Designing a minibinder for a Microbispora zinc finger protein

The target is a DksA/TraR C4-type zinc finger domain-containing protein from Microbispora, and the sequence used here may be just one domain of it. The site spans a helical surface and neighboring loops, with a mix of hydrophobic and charged residues.

The target sequence is: MAEIRSPRLLMEECRRYTTQLSELRMLLEERLHAARAELDRLRDPYDTYDVAPSAARTRPSAARVRQARLDVAAIEAALERMDRGLYGTCTRCEAFLPLDRLRLAPHVQQCASCAGETRLTA

The starting binder, a helical design of 92 residues, is: MNLNLSPRQERRLRRFMRRVIRRVFKRKLKEKPDADDWTEEDFAEMQKELMPYLREYAEENGLDLTEEEKEEIVYTMVLNNLHILMALQRRQ

Co-folded model of the target and the binder:
Amino acid sequence: MAEIRSPRLLMEECRRYTTQLSELRMLLEERLHAARAELDRLRDPYDTYDVAPSAARTRPSAARVRQARLDVAAIEAALERMDRGLYGTCTRCEAFLPLDRLRLAPHVQQCASCAGETRLTA
Amino acid sequence: MNLNLSPRQERRLRRFMRRVIRRVFKRKLKEKPDADDWTEEDFAEMQKELMPYLREYAEENGLDLTEEEKEEIVYTMVLNNLHILMALQRRQ
Repeated sequence: MAEIRSPRLLMEECRRYTTQLSELRMLLEERLHAARAELDRLRDPYDTYDVAPSAARTRPSAARVRQARLDVAAIEAALERMDRGLYGTCTRCEAFLPLDRLRLAPHVQQCASCAGETRLTA
Repeated sequence: MNLNLSPRQERRLRRFMRRVIRRVFKRKLKEKPDADDWTEEDFAEMQKELMPYLREYAEENGLDLTEEEKEEIVYTMVLNNLHILMALQRRQ
């Protein structure tokens, strides 16, 4: 009972949270680097038209390039939210998003409820 | 935390508390720039500092909160806003 409000427990949770968030940031930075490299590769004309006869003759589809841009933008947005102190809160309702959920999907910005779970209750 | 507040009241309370917590974190970081050095006493001091802000907010907005509920709110809101501490610390 008294431990729910204990400064000691809060200090311990702070240290654990700080470590976990640093790890998530490093993961996002690694994913950003990889996503940017993939986008650059899709837009590089020397990689796409002389390597294989039929499969490499076509430019990457507009959908594939668009998806690669969206991937980069999503990771950039998550890192920007970390810099602003907003990472881990739902953009719609501001509810706390647990770090164990964010480890599985680091660029998620909404809680399950706001992502569409309850919007069709009418 | 099971408070008897409307969703609107809860959202407004969260925004208020986040703003005050940011101020308290900023001040503590000026004193001790590495949060890994913060002790139980530092957290107790910050929790104690936040209580008057919440008491005043509750009075001004007609929120019927016990002292125990206010202490729980302060604890939970500090815990749920540690990402603000991380962002502030990175700027140093």

Every structure and binding effect here is inferred by computation, not observed in an experiment. Each trial edits the best binder so far, called the parent, and is compared with it.

Is the predicted effect of E71W, N80F and I84F on affinity positive, negative, or null? Essentially null. All three sit in the binder's third helix. Where Glu71 only grazes the target's Arg5, Trp71 lies against target residues Ala2, Glu3 and Ile4. Phe80 meets the target's Phe96 just as asparagine does, while Phe84 mostly loses touch with its Gly85. The added aromatic surface brings no net gain, so the starting design remains the parent.

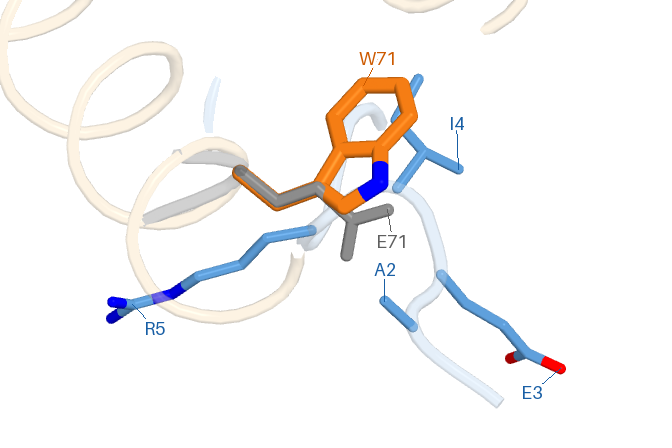
E71W near target Ala2, Glu3, Ile4 and Arg5, with the old binder laid onto the new pose, the old side chain gray, the new one orange and target residues blue. Only one of the repeated predictions is pictured each time, with dashes for its possible hydrogen bonds; the description keeps to bonds found in a majority of the models.

Is binding preserved in the F43M, Q47F and M86S variant? No, it's predicted to be reduced. In the parent's second helix, Phe43 nestles among the target's Pro7, Leu10, Met11 and Cys14, and Gln47 hydrogen bonds to the backbone of its Arg5. Met86, in the third helix, rests on target Thr18 and Leu21. The variant cannot be placed reliably on the target, so no new contacts explain the loss, and the edits are dropped.

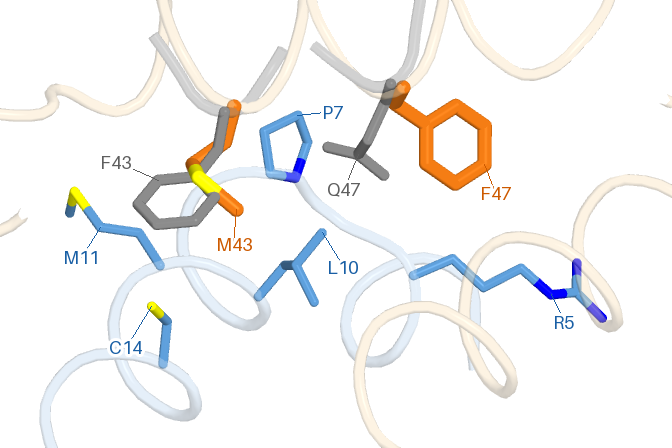
F43M and Q47F with target Arg5, Pro7, Leu10, Met11 and Cys14.

Would the E40K variant be a stronger or a weaker candidate? Neither; its modelled binding seems equivalent. Both glutamate and lysine at this second-helix position lean on the target's Pro7 and Arg8, suggesting that charge matters little here. The parent keeps Glu40.

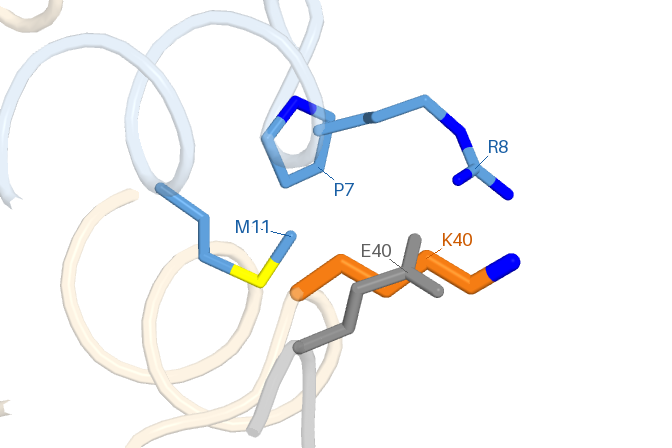
E40K beside target Pro7, Arg8 and Met11.

How does the L82G variant stack up against the parent? Ahead of it on predicted binding. Leu82, in the third helix, presses on the target's Cys14 and Tyr17, whereas glycine only skims its Tyr17, Thr18 and Leu21. The binder's Met86 loses target Thr18, but the first helix gains: Arg11 reaches the target's Cys93, and Arg14 meets its Glu94 and hydrogen bonds to that backbone. Removing the side chain may let the whole binder settle more comfortably. L82G is carried forward.

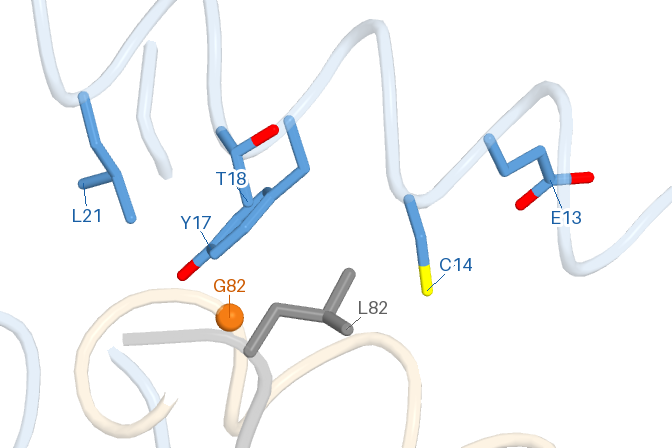
L82G facing target Glu13, Cys14, Tyr17, Thr18 and Leu21.

Is the computed effect of M77F, V78I and N80L positive, negative, or null? Positive. Along the third helix, Phe77 keeps methionine's contact with the target's Phe96, and Ile78 keeps valine's with its Leu10. Leu80 touches target Tyr17 as well as Phe96, where asparagine reaches only the latter. The binder's Tyr75 also picks up target Glu13, and its Arg91 bonds to the backbone of target Asp83. A better hydrophobic fit is plausible, though no single edit can take the credit. All three join the parent.

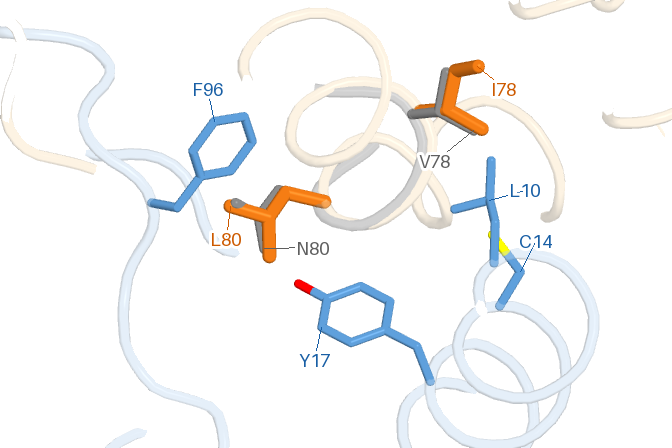
N80L and V78I with target Leu10, Cys14, Tyr17 and Phe96.

Is binding preserved in the T39Y variant? Yes, essentially preserved in the prediction. Thr39, in the loop before the second helix, hardly reaches the target's Met11, while the longer tyrosine rests against it. That contact brings no clear benefit, and the edit is left behind.

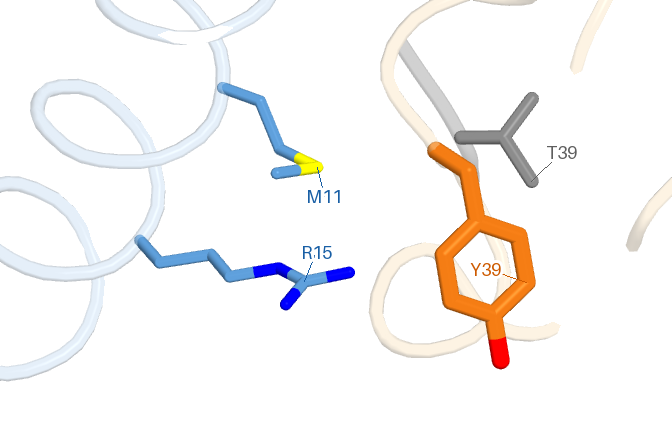
T39Y near target Met11 and Arg15.

Would the L79V, N81S and H83S variant be a stronger or a weaker candidate? Stronger, the prediction suggests. Each edit shrinks a third-helix side chain. Val79 keeps the target's Glu13 and Tyr17 but gives up Cys14, and Ser81 largely withdraws from its Phe96. Like histidine, Ser83 touches target Gly85, but it also meets Tyr87 and hydrogen bonds to its backbone. In the first helix, Arg18 gains target Thr89 and takes over from Arg14 in bonding to the target's Glu94 backbone. Less bulk may help these polar groups line up, though the edits are not tested separately. This variant becomes the parent.

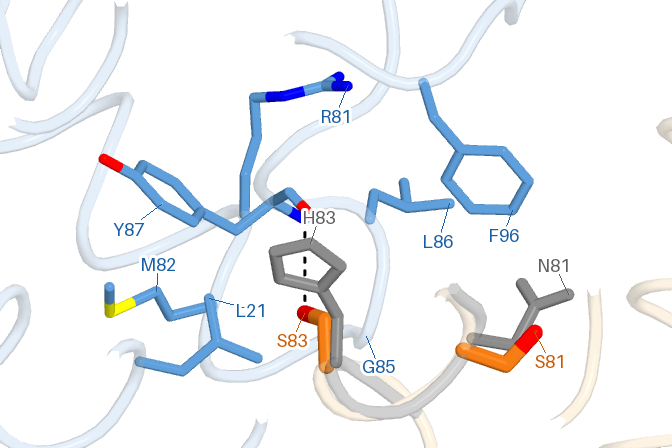
H83S and N81S with target residues including Gly85, Leu86, Tyr87 and Phe96.

How does the R11F, L80Y and S83L variant stack up against the parent? Far behind it on predicted binding. In the first helix, Phe11 keeps the target's Cys93 and adds Glu94, while in the third, Tyr80 retains leucine's partners. Leu83 adds target Leu21 but has no hydroxyl to bond with the Tyr87 backbone. The salt bridge from the binder's Glu40 to target Arg8 also disappears. Trading polar interactions for bulk may be the cost, but the blame cannot be divided. The parent stays.

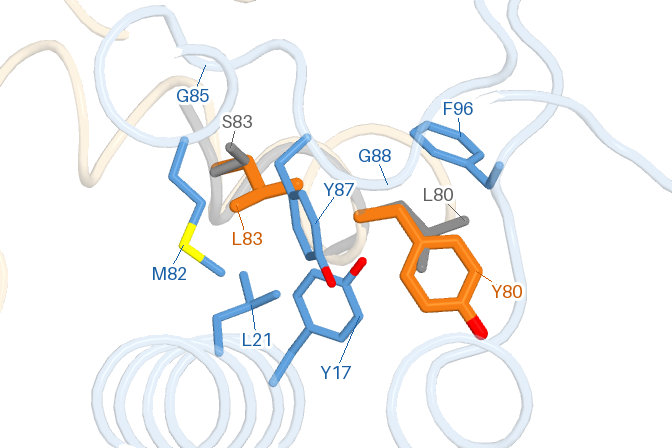
S83L and L80Y with target residues including Tyr17, Leu21, Gly85, Tyr87 and Phe96.

Is the expected effect of A44S, E68I and R90G on affinity positive, negative, or null? Negative. Ser44, in the second helix, keeps the target's Pro7 and adds a hydrogen bond to its Glu3. In the third helix, however, Glu68 and Arg90 give up salt bridges to target Arg5 and Asp83, respectively, and their replacements find no lasting partner. The binder's Arg18 also loses target Thr89 and its bond to the Glu94 backbone. These losses probably outweigh the gains, and the edits are discarded.

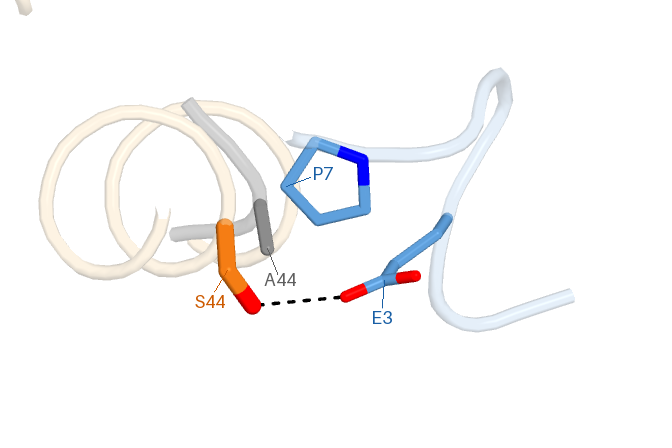
A44S beside target Glu3 and Pro7.

Is binding preserved in the E68D, E71A and E72D variant? Yes, it's predicted to be about the same. These third-helix positions surround the target's Arg5. Ala71 still touches it but loses glutamate's salt bridge, while Asp72 gains a bridge and Asp68 keeps its own and adds a backbone hydrogen bond. The acidic residues seem able to cover for one another. The parent is unchanged.

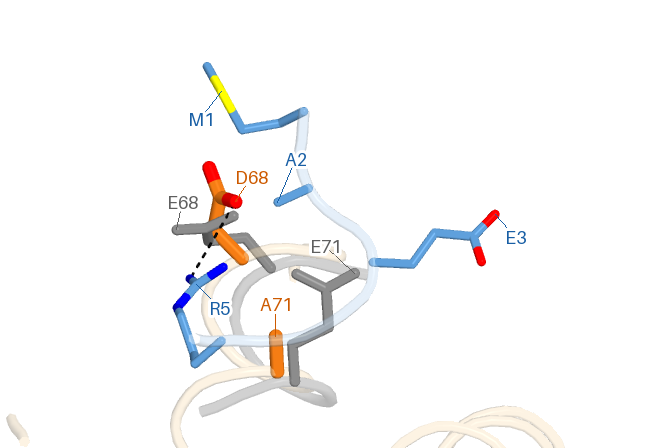
E68D and E71A near target Met1, Ala2, Glu3 and Arg5.

Would the L80G variant be a stronger or a weaker candidate? Neither; computed binding seems equivalent. Leu80 lies against the target's Tyr17 and Phe96, which glycine scarcely reaches, and the binder's Met86 regains target Thr18. Although Leu80 arrived in a successful group, its side chain appears dispensable in this setting. With no gain from removing it, it stays.

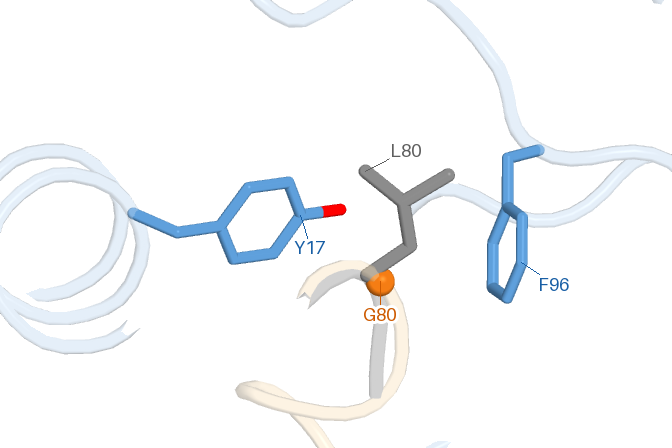
L80G opposite target Tyr17 and Phe96.

How does the W38P, I78V and M86L variant compare with the parent? Far behind it on modelled binding. The loop residue Trp38 makes a backbone hydrogen bond to the target's Arg15. With proline that bond goes, as does the one from the binder's nearby Asp36. Val78 still meets target Leu10, but Leu86 sits on target Thr18 in place of methionine's Leu21 and Ser22, and the binder shifts position. Proline's rigid ring may distort the loop, although the third-helix edits could contribute too. None is kept.

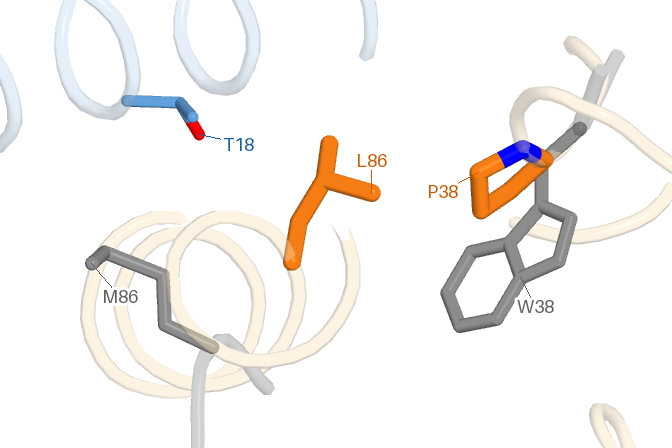
M86L and W38P with target Thr18, the old binder laid onto the new pose.

Is the predicted effect of I78V, L80G and S83N positive, negative, or null? Roughly null. Val78 holds the target's Leu10, and Gly80 again mostly lets go of its Tyr17 and Phe96. Asn83 preserves serine's hydrogen bond to the target's Tyr87 backbone and also bonds to that of Gly85, suggesting that another compact polar residue can do the job. The parent carries on unedited.

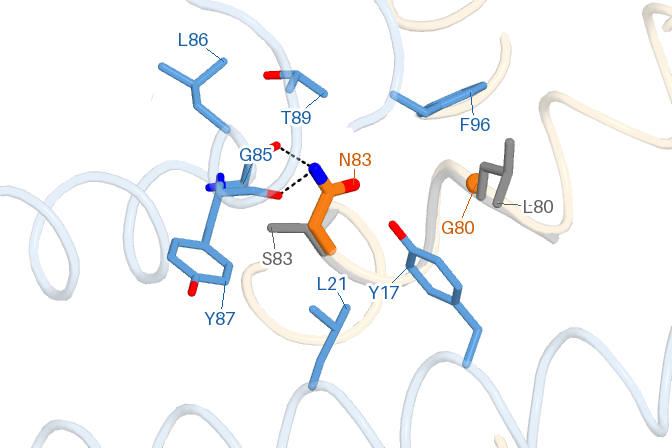
S83N and L80G with target residues including Tyr17, Gly85, Tyr87 and Phe96.

Is binding preserved in the R18H variant? No, predicted binding is reduced. From the first helix, Arg18 lies along the target's Thr89 and Glu94, engaging the latter through a salt bridge and a hydrogen bond to its backbone. Histidine, shorter and mostly uncharged, touches only target Phe96. Because this edit comes alone, it is good evidence that arginine's reach and charge matter here. Arg18 stays.

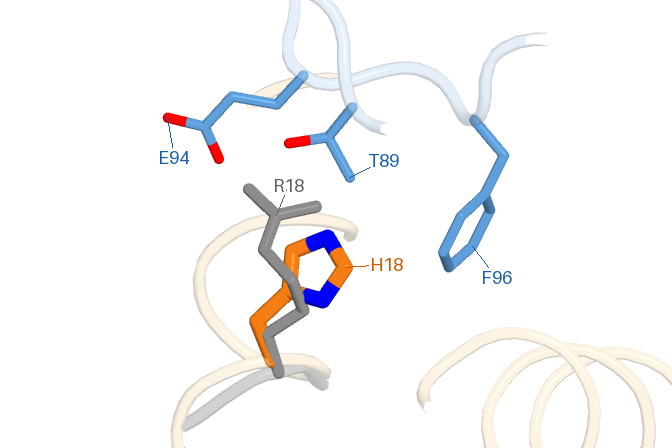
R18H near target Thr89, Glu94 and Phe96.

Would the V24I, W38F and L80H variant be a stronger or a weaker candidate? Neither; its predicted binding seems equivalent. Position 24, in the first helix, has no lasting target partner as either valine or isoleucine. Phe38 keeps the loop's backbone hydrogen bond to target Arg15, which suggests that the bond does not need tryptophan itself. His80 meets target Tyr17 and Phe96, as leucine does. The parent remains as it is.

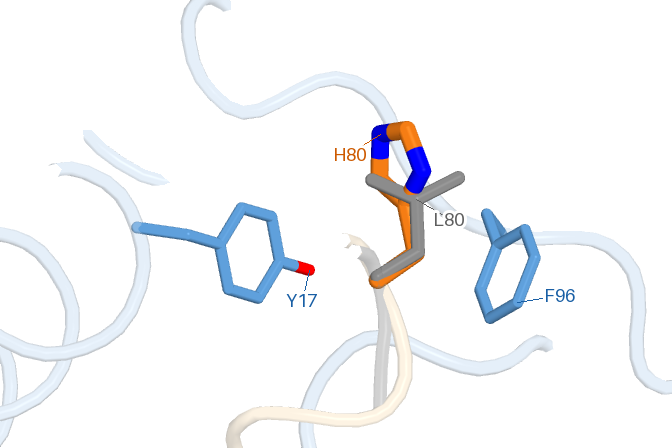
L80H beside target Tyr17 and Phe96.

How does the R18E, I78V and I84L variant stack up against the parent? Far behind it on predicted binding. Glu18 loses arginine's hold on the target's Glu94 and only brushes its Thr89 and Phe96. The binder's Arg14 also lets go of target Cys93 and Glu94. In the third helix, Val78 keeps target Leu10, and Leu84 extends from target Gly85 to Leu21 and Tyr87 as well. Repulsion between the glutamates is a likely contributor, though this trial does not isolate it. The edits are rejected.

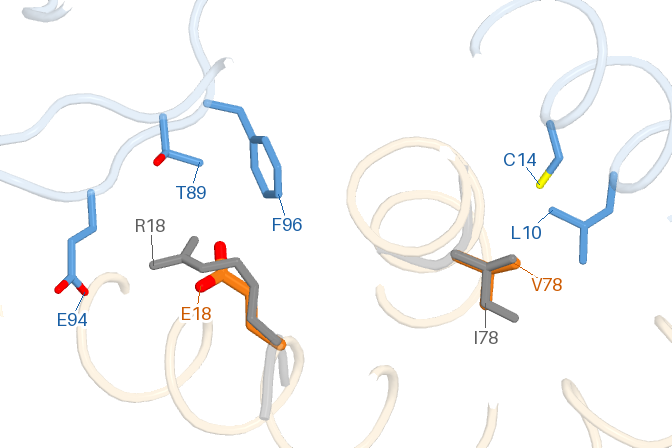
R18E and I78V with target Leu10, Cys14, Thr89, Glu94 and Phe96.

The best design overall carries M77F, V78I, L79V, N80L, N81S, L82G and H83S, all in the third helix. It is predicted to bind far better than the starting design, with a confidently modelled interface.

Its sequence is: MNLNLSPRQERRLRRFMRRVIRRVFKRKLKEKPDADDWTEEDFAEMQKELMPYLREYAEENGLDLTEEEKEEIVYTFIVLSGSILMALQRRQ

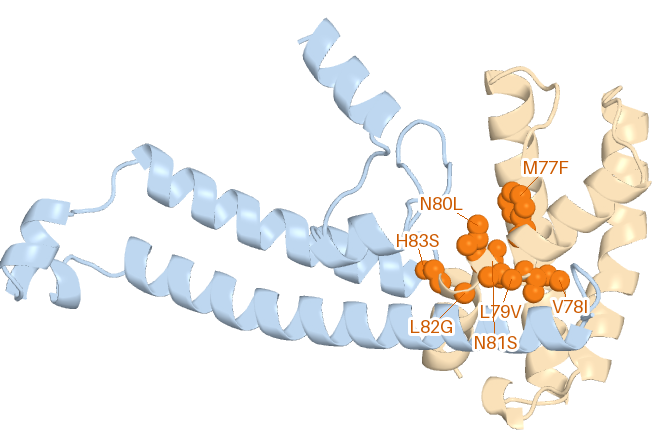
The final complex, with the target pale blue, the binder pale orange and the side chains that differ from the start as orange spheres.

The predictions favor a binder with arginine at position 18 to reach the target's Glu94, glycine over leucine at 82, and a compact polar residue at 83, serine or asparagine, to bond with the target's Tyr87 backbone. Evidence from grouped edits also supports keeping hydrophobic Phe43 and Met86 against the target's helical face, Gln47 and acidic residues around its Arg5, and Arg90 near its Asp83. Binder positions 39, 40 and 80 appear more forgiving. The changes to avoid are histidine or glutamate at 18 and, less certainly, proline at 38 and leucine at 83, each of which gives up a polar link to the target.